Nanobody design against the ArnR1-like winged-helix protein of Acidianus

A helical phenylalanine was the only aromatic residue in the site examined on the ArnR1-like winged helix-turn-helix domain-containing protein from Acidianus. Around it lay small hydrophobic side chains, a glycine-containing loop and charges of both signs. The binder was a nanobody, numbered here sequentially rather than by an antibody scheme. All structures and binding effects were computed, and none was measured.

Target sequence: MSERKGKLSTIKIKIITFLCVGEASFKEIKDNVNLSTDSLKFHLADLQADGIVEITKKRYHLTKEGLLLCNEYSRTNVR

Starting nanobody: EVQLVESGGGLVQTGDSLRLSCAASGSKGSINRAAWFRQAPGKQRELVARVGGDGRTSYADFAKVRFTISRDTAKQTVYLQMSSLRPEDTAVYYCAVNLLIDLYWGQGTQVTVSS

Here is the predicted structure of the unmutated complex.
């Protein structure tokens, strides 16, 4: 039984919620997640492909879709 | 357990000023990155201002002149000084802070600006 995998992982959720605070460079993200450079590159590429983040002038930021996810995940973690 | 307590919201008139506070308690470390967001009825939440771990600040265009974010690490508190308030600033304001690598949000404080 092979199912399509596209669910957000814990790591992707951390990246999204980190970007809630604002845009960030690759280094700023890497300094705040416990990932290798290659692993972070793959997660960011996946988030870009899914339309959740974008990059402008070397800084990653959330799209409209990403901001909705940020709201959803952040509200459940406030308690 | 980390708790963020927001305060300073309320009902004010156009042209008034308000200072919002967001105090962190029970934390394992100092506030790192912090930001204020706001969400008006029927709209998506938007960034107002942020302060980075190095103390640099940045602002949304609508806030650049009228609002100031600051951080007092000794008190574990983040502030948003809002001046020249307009009805368009009416929203629930949320603080968000990084403590180490984790992100925490406050419960929100209502700001209502009448004409």

The starting design could not be placed on the target with confidence. Each candidate was made from the best design up to that point, called the parent, and compared with it. Substitutions always refer to the binder.

The predicted affinity of L103K, in CDR3, was lower than the parent's. Neither the leucine nor the lysine version settled into a reliable pose, so contacts could not explain the decline. The starting design remained the parent.

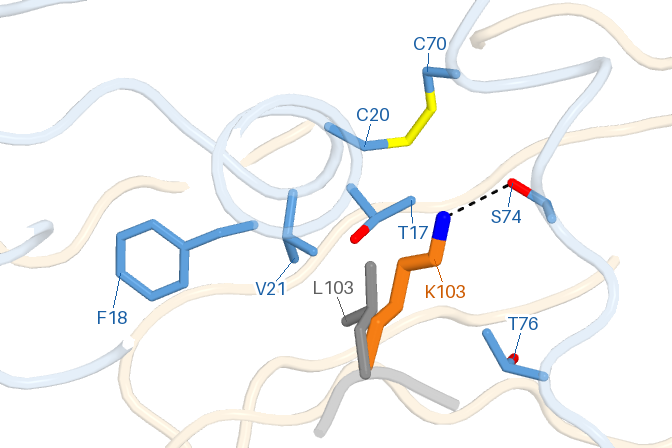
L103K near target Thr17, Phe18 and Cys20, with the old side chain in gray, the new one in orange and target residues in blue. In every panel, a dashed line is a polar contact in that particular model; the text goes by what most predictions agree on, which may be fewer bonds.

In the computational screen, N32D and R33V in CDR1, together with L103F, were predicted to weaken binding. The set made CDR1 more negative and put a ring in CDR3, but the pose stayed uncertain and no substitution could be singled out. None was kept.

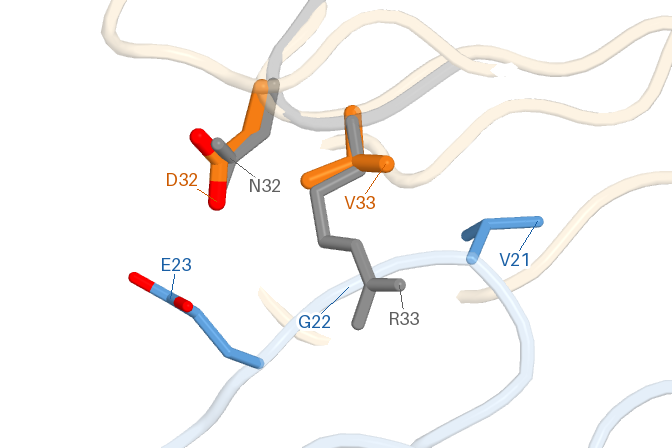
R33V and N32D near target Val21, Gly22 and Glu23, with the old binder laid onto the new pose.

The R33T variant was modelled as affinity-reducing. It exchanged a long, charged side chain for a short, neutral one, again without a trustworthy complex to interpret. Binder Arg33 stayed.

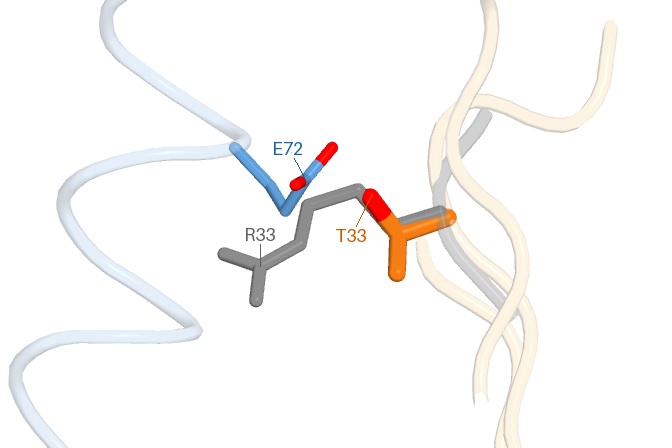
R33T near target Glu72, with the old binder laid onto the new pose.

For L103T, predicted binding was greatly improved relative to the parent. A confident pose appeared, in which binder Thr103 packed against target Thr17 and hydrogen-bonded to the backbone of Thr17 and Phe18. A hydroxyl on a short side chain probably suited this close approach to the helix, since leucine has no polar group and lysine carries its own much farther out. This candidate became the parent.

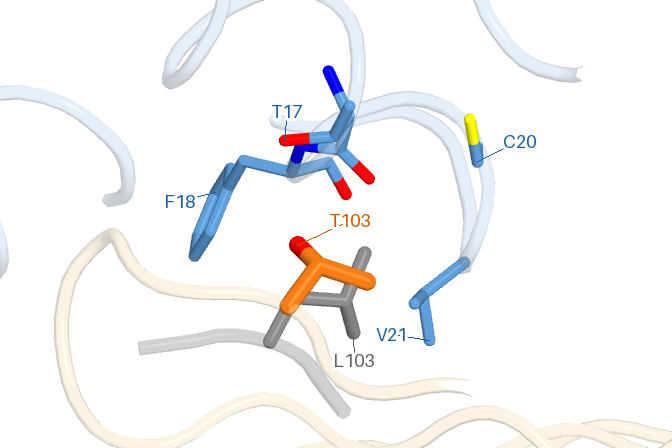
L103T beside target Thr17, Phe18, Cys20 and Val21.

D102W, in CDR3, made predicted binding much weaker. Binder Asp102 had formed a salt bridge with target Lys14, and with tryptophan there the pose was no longer dependable. Loss of the charge pair was the likely cause, although the bulky ring may have added to it. The aspartate was retained.

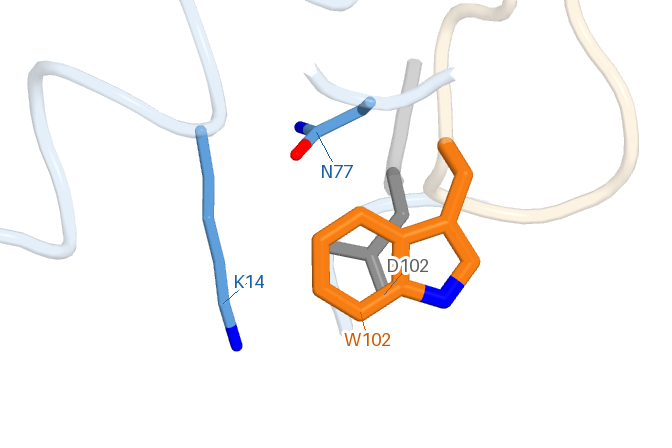
D102W with target Lys14 and Asn77.

Computed affinity rose sharply with G52L, in CDR2. The glycine had made no consistent contact, whereas leucine rested on target Gly22, and binder Arg56 gained a salt bridge with target Glu23. A glycine in the target leaves its backbone accessible, and the leucine may have covered that surface while steadying CDR2. G52L was carried forward.

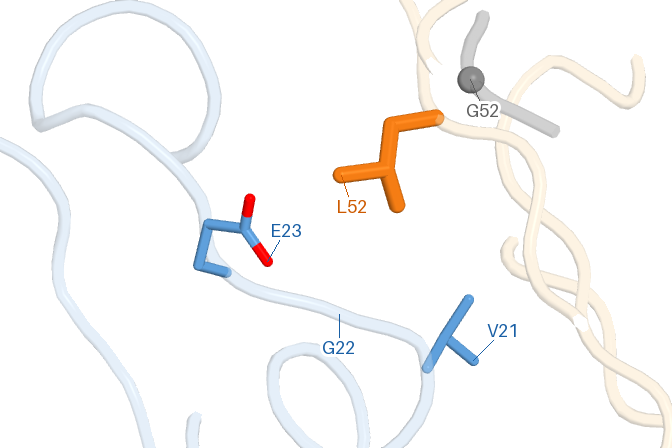
G52L at target Val21, Gly22 and Glu23.

The screen predicted that L52M, G53R and D102Y together would weaken binding severely. In the parent, binder Leu52 lay on target Gly22, Gly53 grazed target Glu28, and Asp102 paired with target Lys14. The candidate had no reliable pose and was dropped. Another aromatic replacement of Asp102 was a plausible culprit, but the CDR2 substitutions were not tested separately.

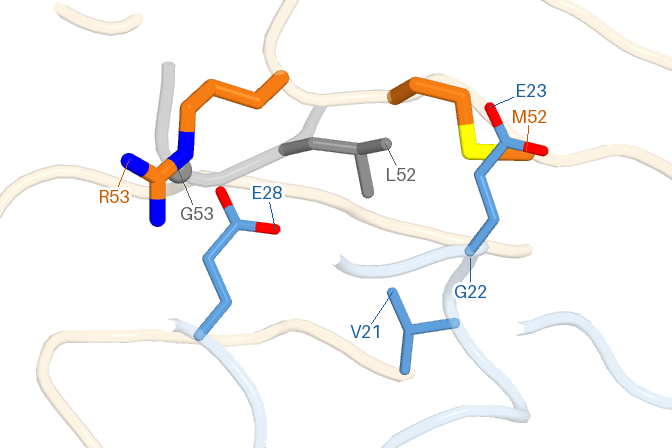
L52M and G53R near target Gly22, Glu23 and Glu28.

In the modelled complex, I101V in CDR3 was a strongly affinity-reducing substitution. Binder Ile101 had packed against target Lys14, Ile15, Phe18 and Val33, and its backbone had hydrogen-bonded to that of target Asn32. Valine kept a backbone hydrogen bond to Asn32 and leaned on that residue, but lost the other packing. Though only one carbon smaller, it apparently could not fill the hydrophobic patch, and isoleucine stayed.

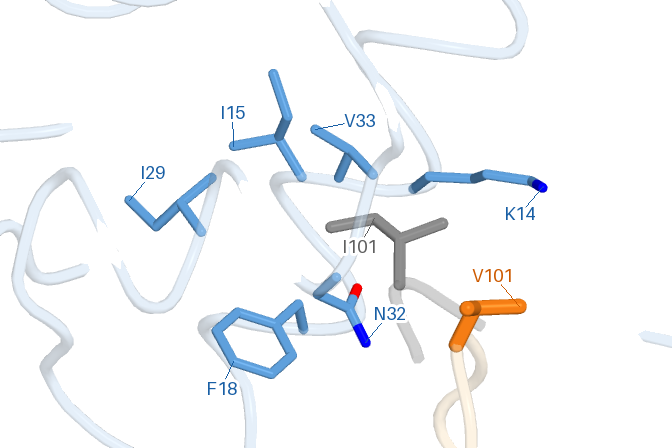
I101V among target Lys14, Ile15, Phe18, Asn32 and Val33.

With G29Y in CDR1, S58T in CDR2 and L100K in CDR3, binding was predicted to improve on the parent. Binder positions 29 and 58 had no lasting contact before or after. Leu100 had only brushed target Phe18 and Asn32, while Lys100 packed on Asn32 and hydrogen-bonded to the backbone of Asp31. Lysine can lay its carbon chain along a surface and donate a hydrogen bond at its tip, which made it a plausible contributor, though its effect was not isolated. All three substitutions entered the parent.

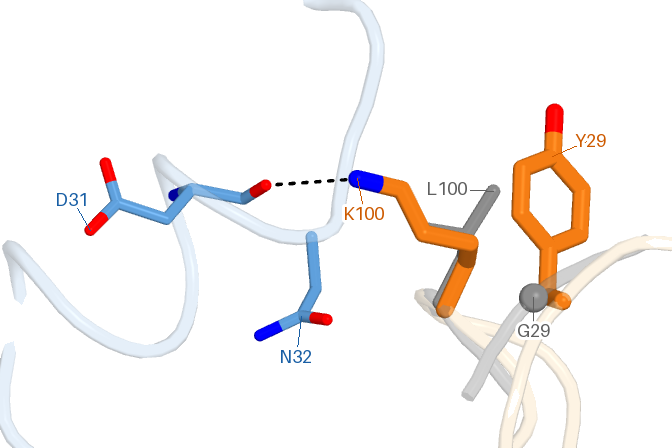
L100K and G29Y, with target Asp31 and Asn32.

R33P, combined with A96S and I101L in CDR3, made expected binding far weaker. Binder Arg33 had hydrogen-bonded to the backbone of target Phe18, Gly22 and Glu23 while packing on Phe18 and Gly22. Ala96 had lightly touched target Val21, and Ile101 had occupied its hydrophobic patch. No convincing pose survived. Proline cannot donate those hydrogen bonds and leucine branches differently from isoleucine, so several explanations were possible. The set was discarded.

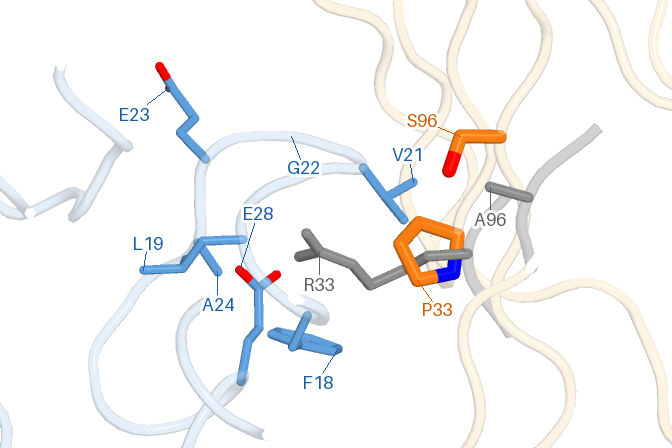
R33P and A96S with target Phe18, Val21, Gly22 and Glu23.

Predicted affinity was heavily compromised by A34G in CDR1 together with K100G and T103L. Binder position 34 still just reached target Val21, but Gly100 lost the hydrogen bond to target Asp31. Leu103 packed on target Thr17 and Cys20 without the threonine's backbone hydrogen bonds. Binder Arg33 and Ile101 picked up some packing, and Trp105 replaced Arg45 as the hydrogen-bond partner of target Ser74. The added contacts seemingly did not make up for the lost CDR3 hydrogen bonds, and the parent stood.

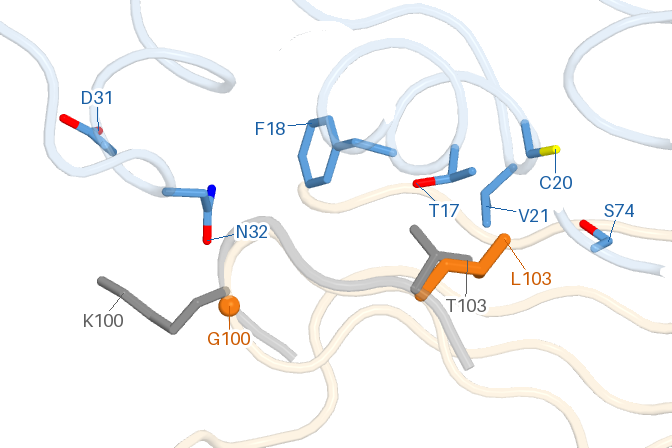
T103L and K100G with target Thr17, Phe18, Cys20, Asp31 and Asn32.

In the screen, G53T in CDR2 was predicted to leave binding about the same. The glycine's faint contact with target Glu28 disappeared, threonine found no regular partner, and binder Trp105 gained packing on target Cys70. Position 53 appeared to be peripheral, and the substitution was not adopted from this candidate.

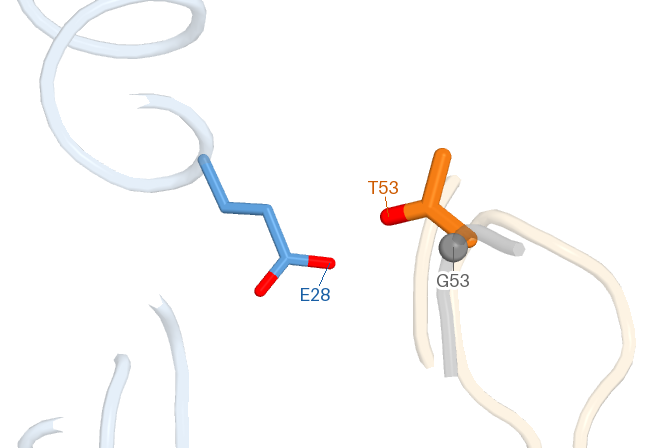
G53T near target Glu28.

The variant carrying A35W in CDR1, K100N and I101D had a large computed loss of affinity. Binder Ala35 had packed on target Val21, Lys100 had reached the backbone of target Asp31, and Ile101 had lain against target Phe18 and its neighbours. The new complex could not be modelled confidently. Tryptophan may have crowded Val21, asparagine may have been too short, and aspartate would have put a charge on a hydrophobic patch. These effects could not be separated, and nothing was kept.

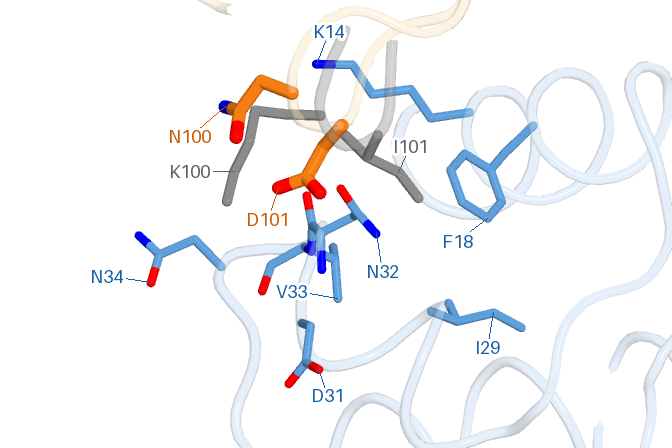
I101D and K100N near target Lys14, Phe18, Asp31 and Asn32, with the variant laid onto the earlier design's pose.

For N32H and R33N, with R50S in CDR2, predicted binding was weakened relative to the parent. Binder Asn32 had been in marginal contact with target Asn32, whereas histidine packed on target Phe18 and Glu28 and hydrogen-bonded to Glu28. Binder Asn33 kept hydrogen bonds to the Gly22 and Glu23 backbone and packed on Val21, but lost Phe18. Binder Arg50 had bonded to the backbone of target Val21 and packed on Val21 and Gly22, while serine scarcely reached Val21. Elsewhere, binder Arg56 packed on target Arg59, and Trp105 left target Cys20 and took over Ser74 from Arg45. Shortening both arginines probably outweighed the histidine's gains, and the parent was unchanged.

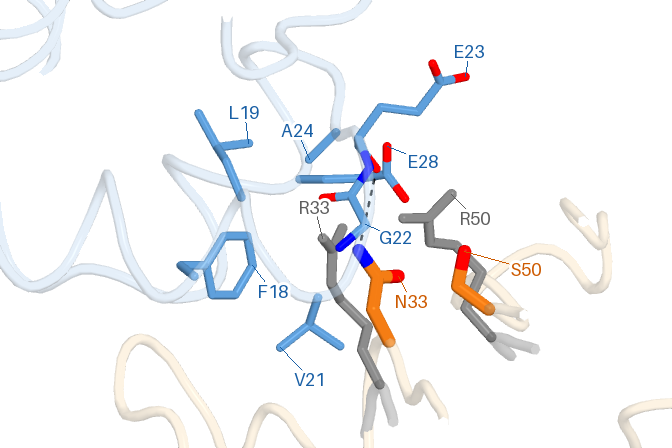
R33N and R50S with target Phe18, Val21, Gly22 and Glu23.

G53T and R56S in CDR2, with L99I in CDR3, made predicted binding stronger. Binder Thr53 skimmed target Glu28 as glycine had, and position 99 made no steady contact with either side chain. Binder Arg56 had paired with target Glu23 but also sat close to the like charge of target Arg59, and serine engaged neither. Binder Trp105 gained packing on target Cys70, while Arg50 lost its packing on Val21. Since G53T alone had been neutral, the gain probably required one or both of the other substitutions. Relief of repulsion was a reasonable explanation, especially as binder Arg50 paired with Glu23 in the resulting model. This candidate became the parent.

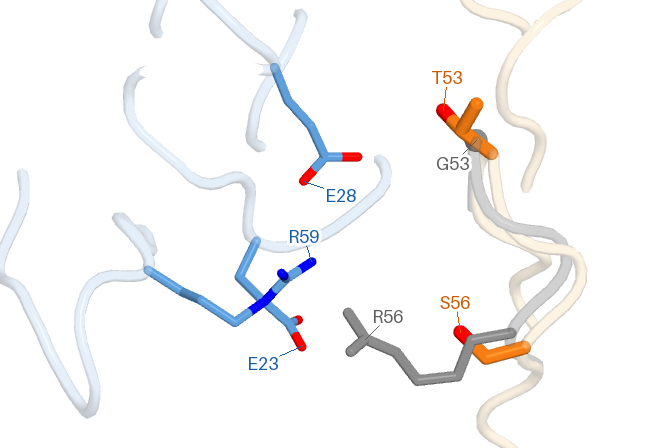
R56S and G53T with target Glu23, Glu28 and Arg59.

Modelled affinity fell steeply when R33T was made on this parent. Threonine packed on target Val21 but lost the arginine's packing on Phe18 and its hydrogen bonds to the backbone of Phe18, Gly22 and Glu23. Binder Arg50 gained contacts with target Cys20 and Val21, and Leu52 with Gly22, while Arg45 lost its packing on target Asn71. As a single substitution, this suggested that arginine's reach and hydrogen-bond donors mattered at position 33, so it was retained.

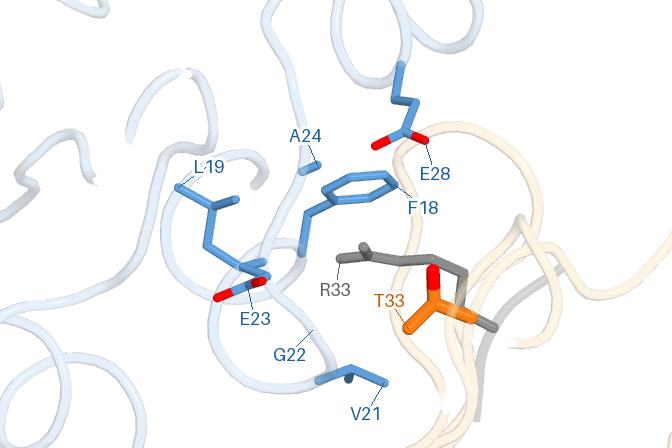
R33T with target Phe18, Val21, Gly22 and Glu23.

The screen predicted much weaker binding for L52A combined with N98E and D102E in CDR3. Binder Leu52 had been in light contact with the target's Gly22 loop and Arg59, Asn98 had packed on target Phe18 and Val21, and Asp102 had paired with target Lys14. The pose became unreliable. Glutamate may have been unwelcome against the hydrophobic pair or too long for the salt bridge, but no individual cause was established. The set was rejected.

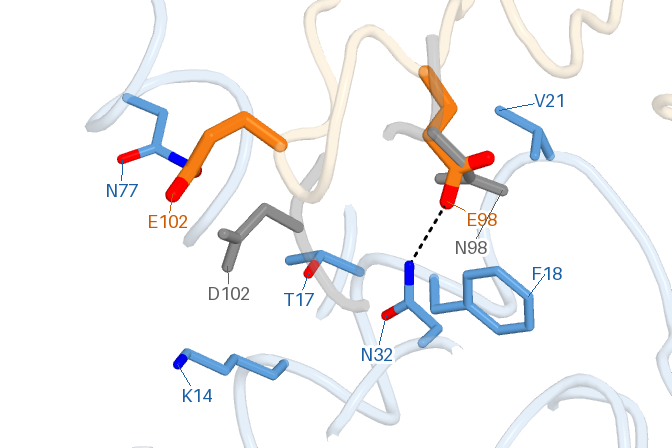
N98E and D102E with target Lys14, Phe18 and Val21.

The best design overall was the candidate that added G53T, R56S and L99I to the earlier L103T, G52L, G29Y, S58T and L100K. It had a confident interface and was predicted to bind far better than the start.

Final nanobody: EVQLVESGGGLVQTGDSLRLSCAASGSKYSINRAAWFRQAPGKQRELVARVLTDGSTTYADFAKVRFTISRDTAKQTVYLQMSSLRPEDTAVYYCAVNIKIDTYWGQGTQVTVSS

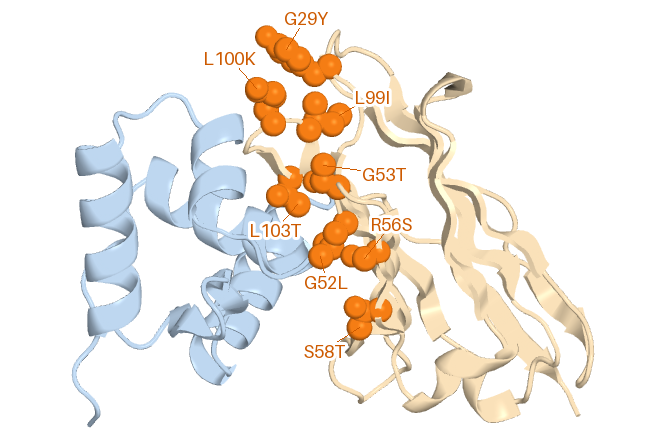
The final complex, with the target in pale blue, the binder in pale orange and side chains that differed from the start as orange spheres.

The predictions favored a binder that combined packing around target Phe18 with hydrogen bonds to the nearby backbone. Single substitutions gave the clearest support to Thr103 against target Thr17 and Phe18, Arg33 reaching Phe18 and the Gly22 loop, Ile101 on the patch between Lys14, Phe18 and Val33, and Asp102 opposite Lys14. Leucine was also preferred to glycine at binder position 52, although its contacts in the final design were light.

Support was less direct for binder Lys100 at target Asp31, Arg50 at Glu23, a small Ala35 on Val21 and a neutral Asn98 on Phe18 and Val21. The binder's framework also contributed, with Arg45 hydrogen-bonding to target Asn71 and Ser74, and Trp105 lying on Cys20, Cys70, Ser74 and Asn77. The predictions argued against shortening Arg33 or Ile101, replacing Asp102 with an aromatic residue, using leucine or lysine at position 103 and, more tentatively, holding a positive charge beside target Arg59.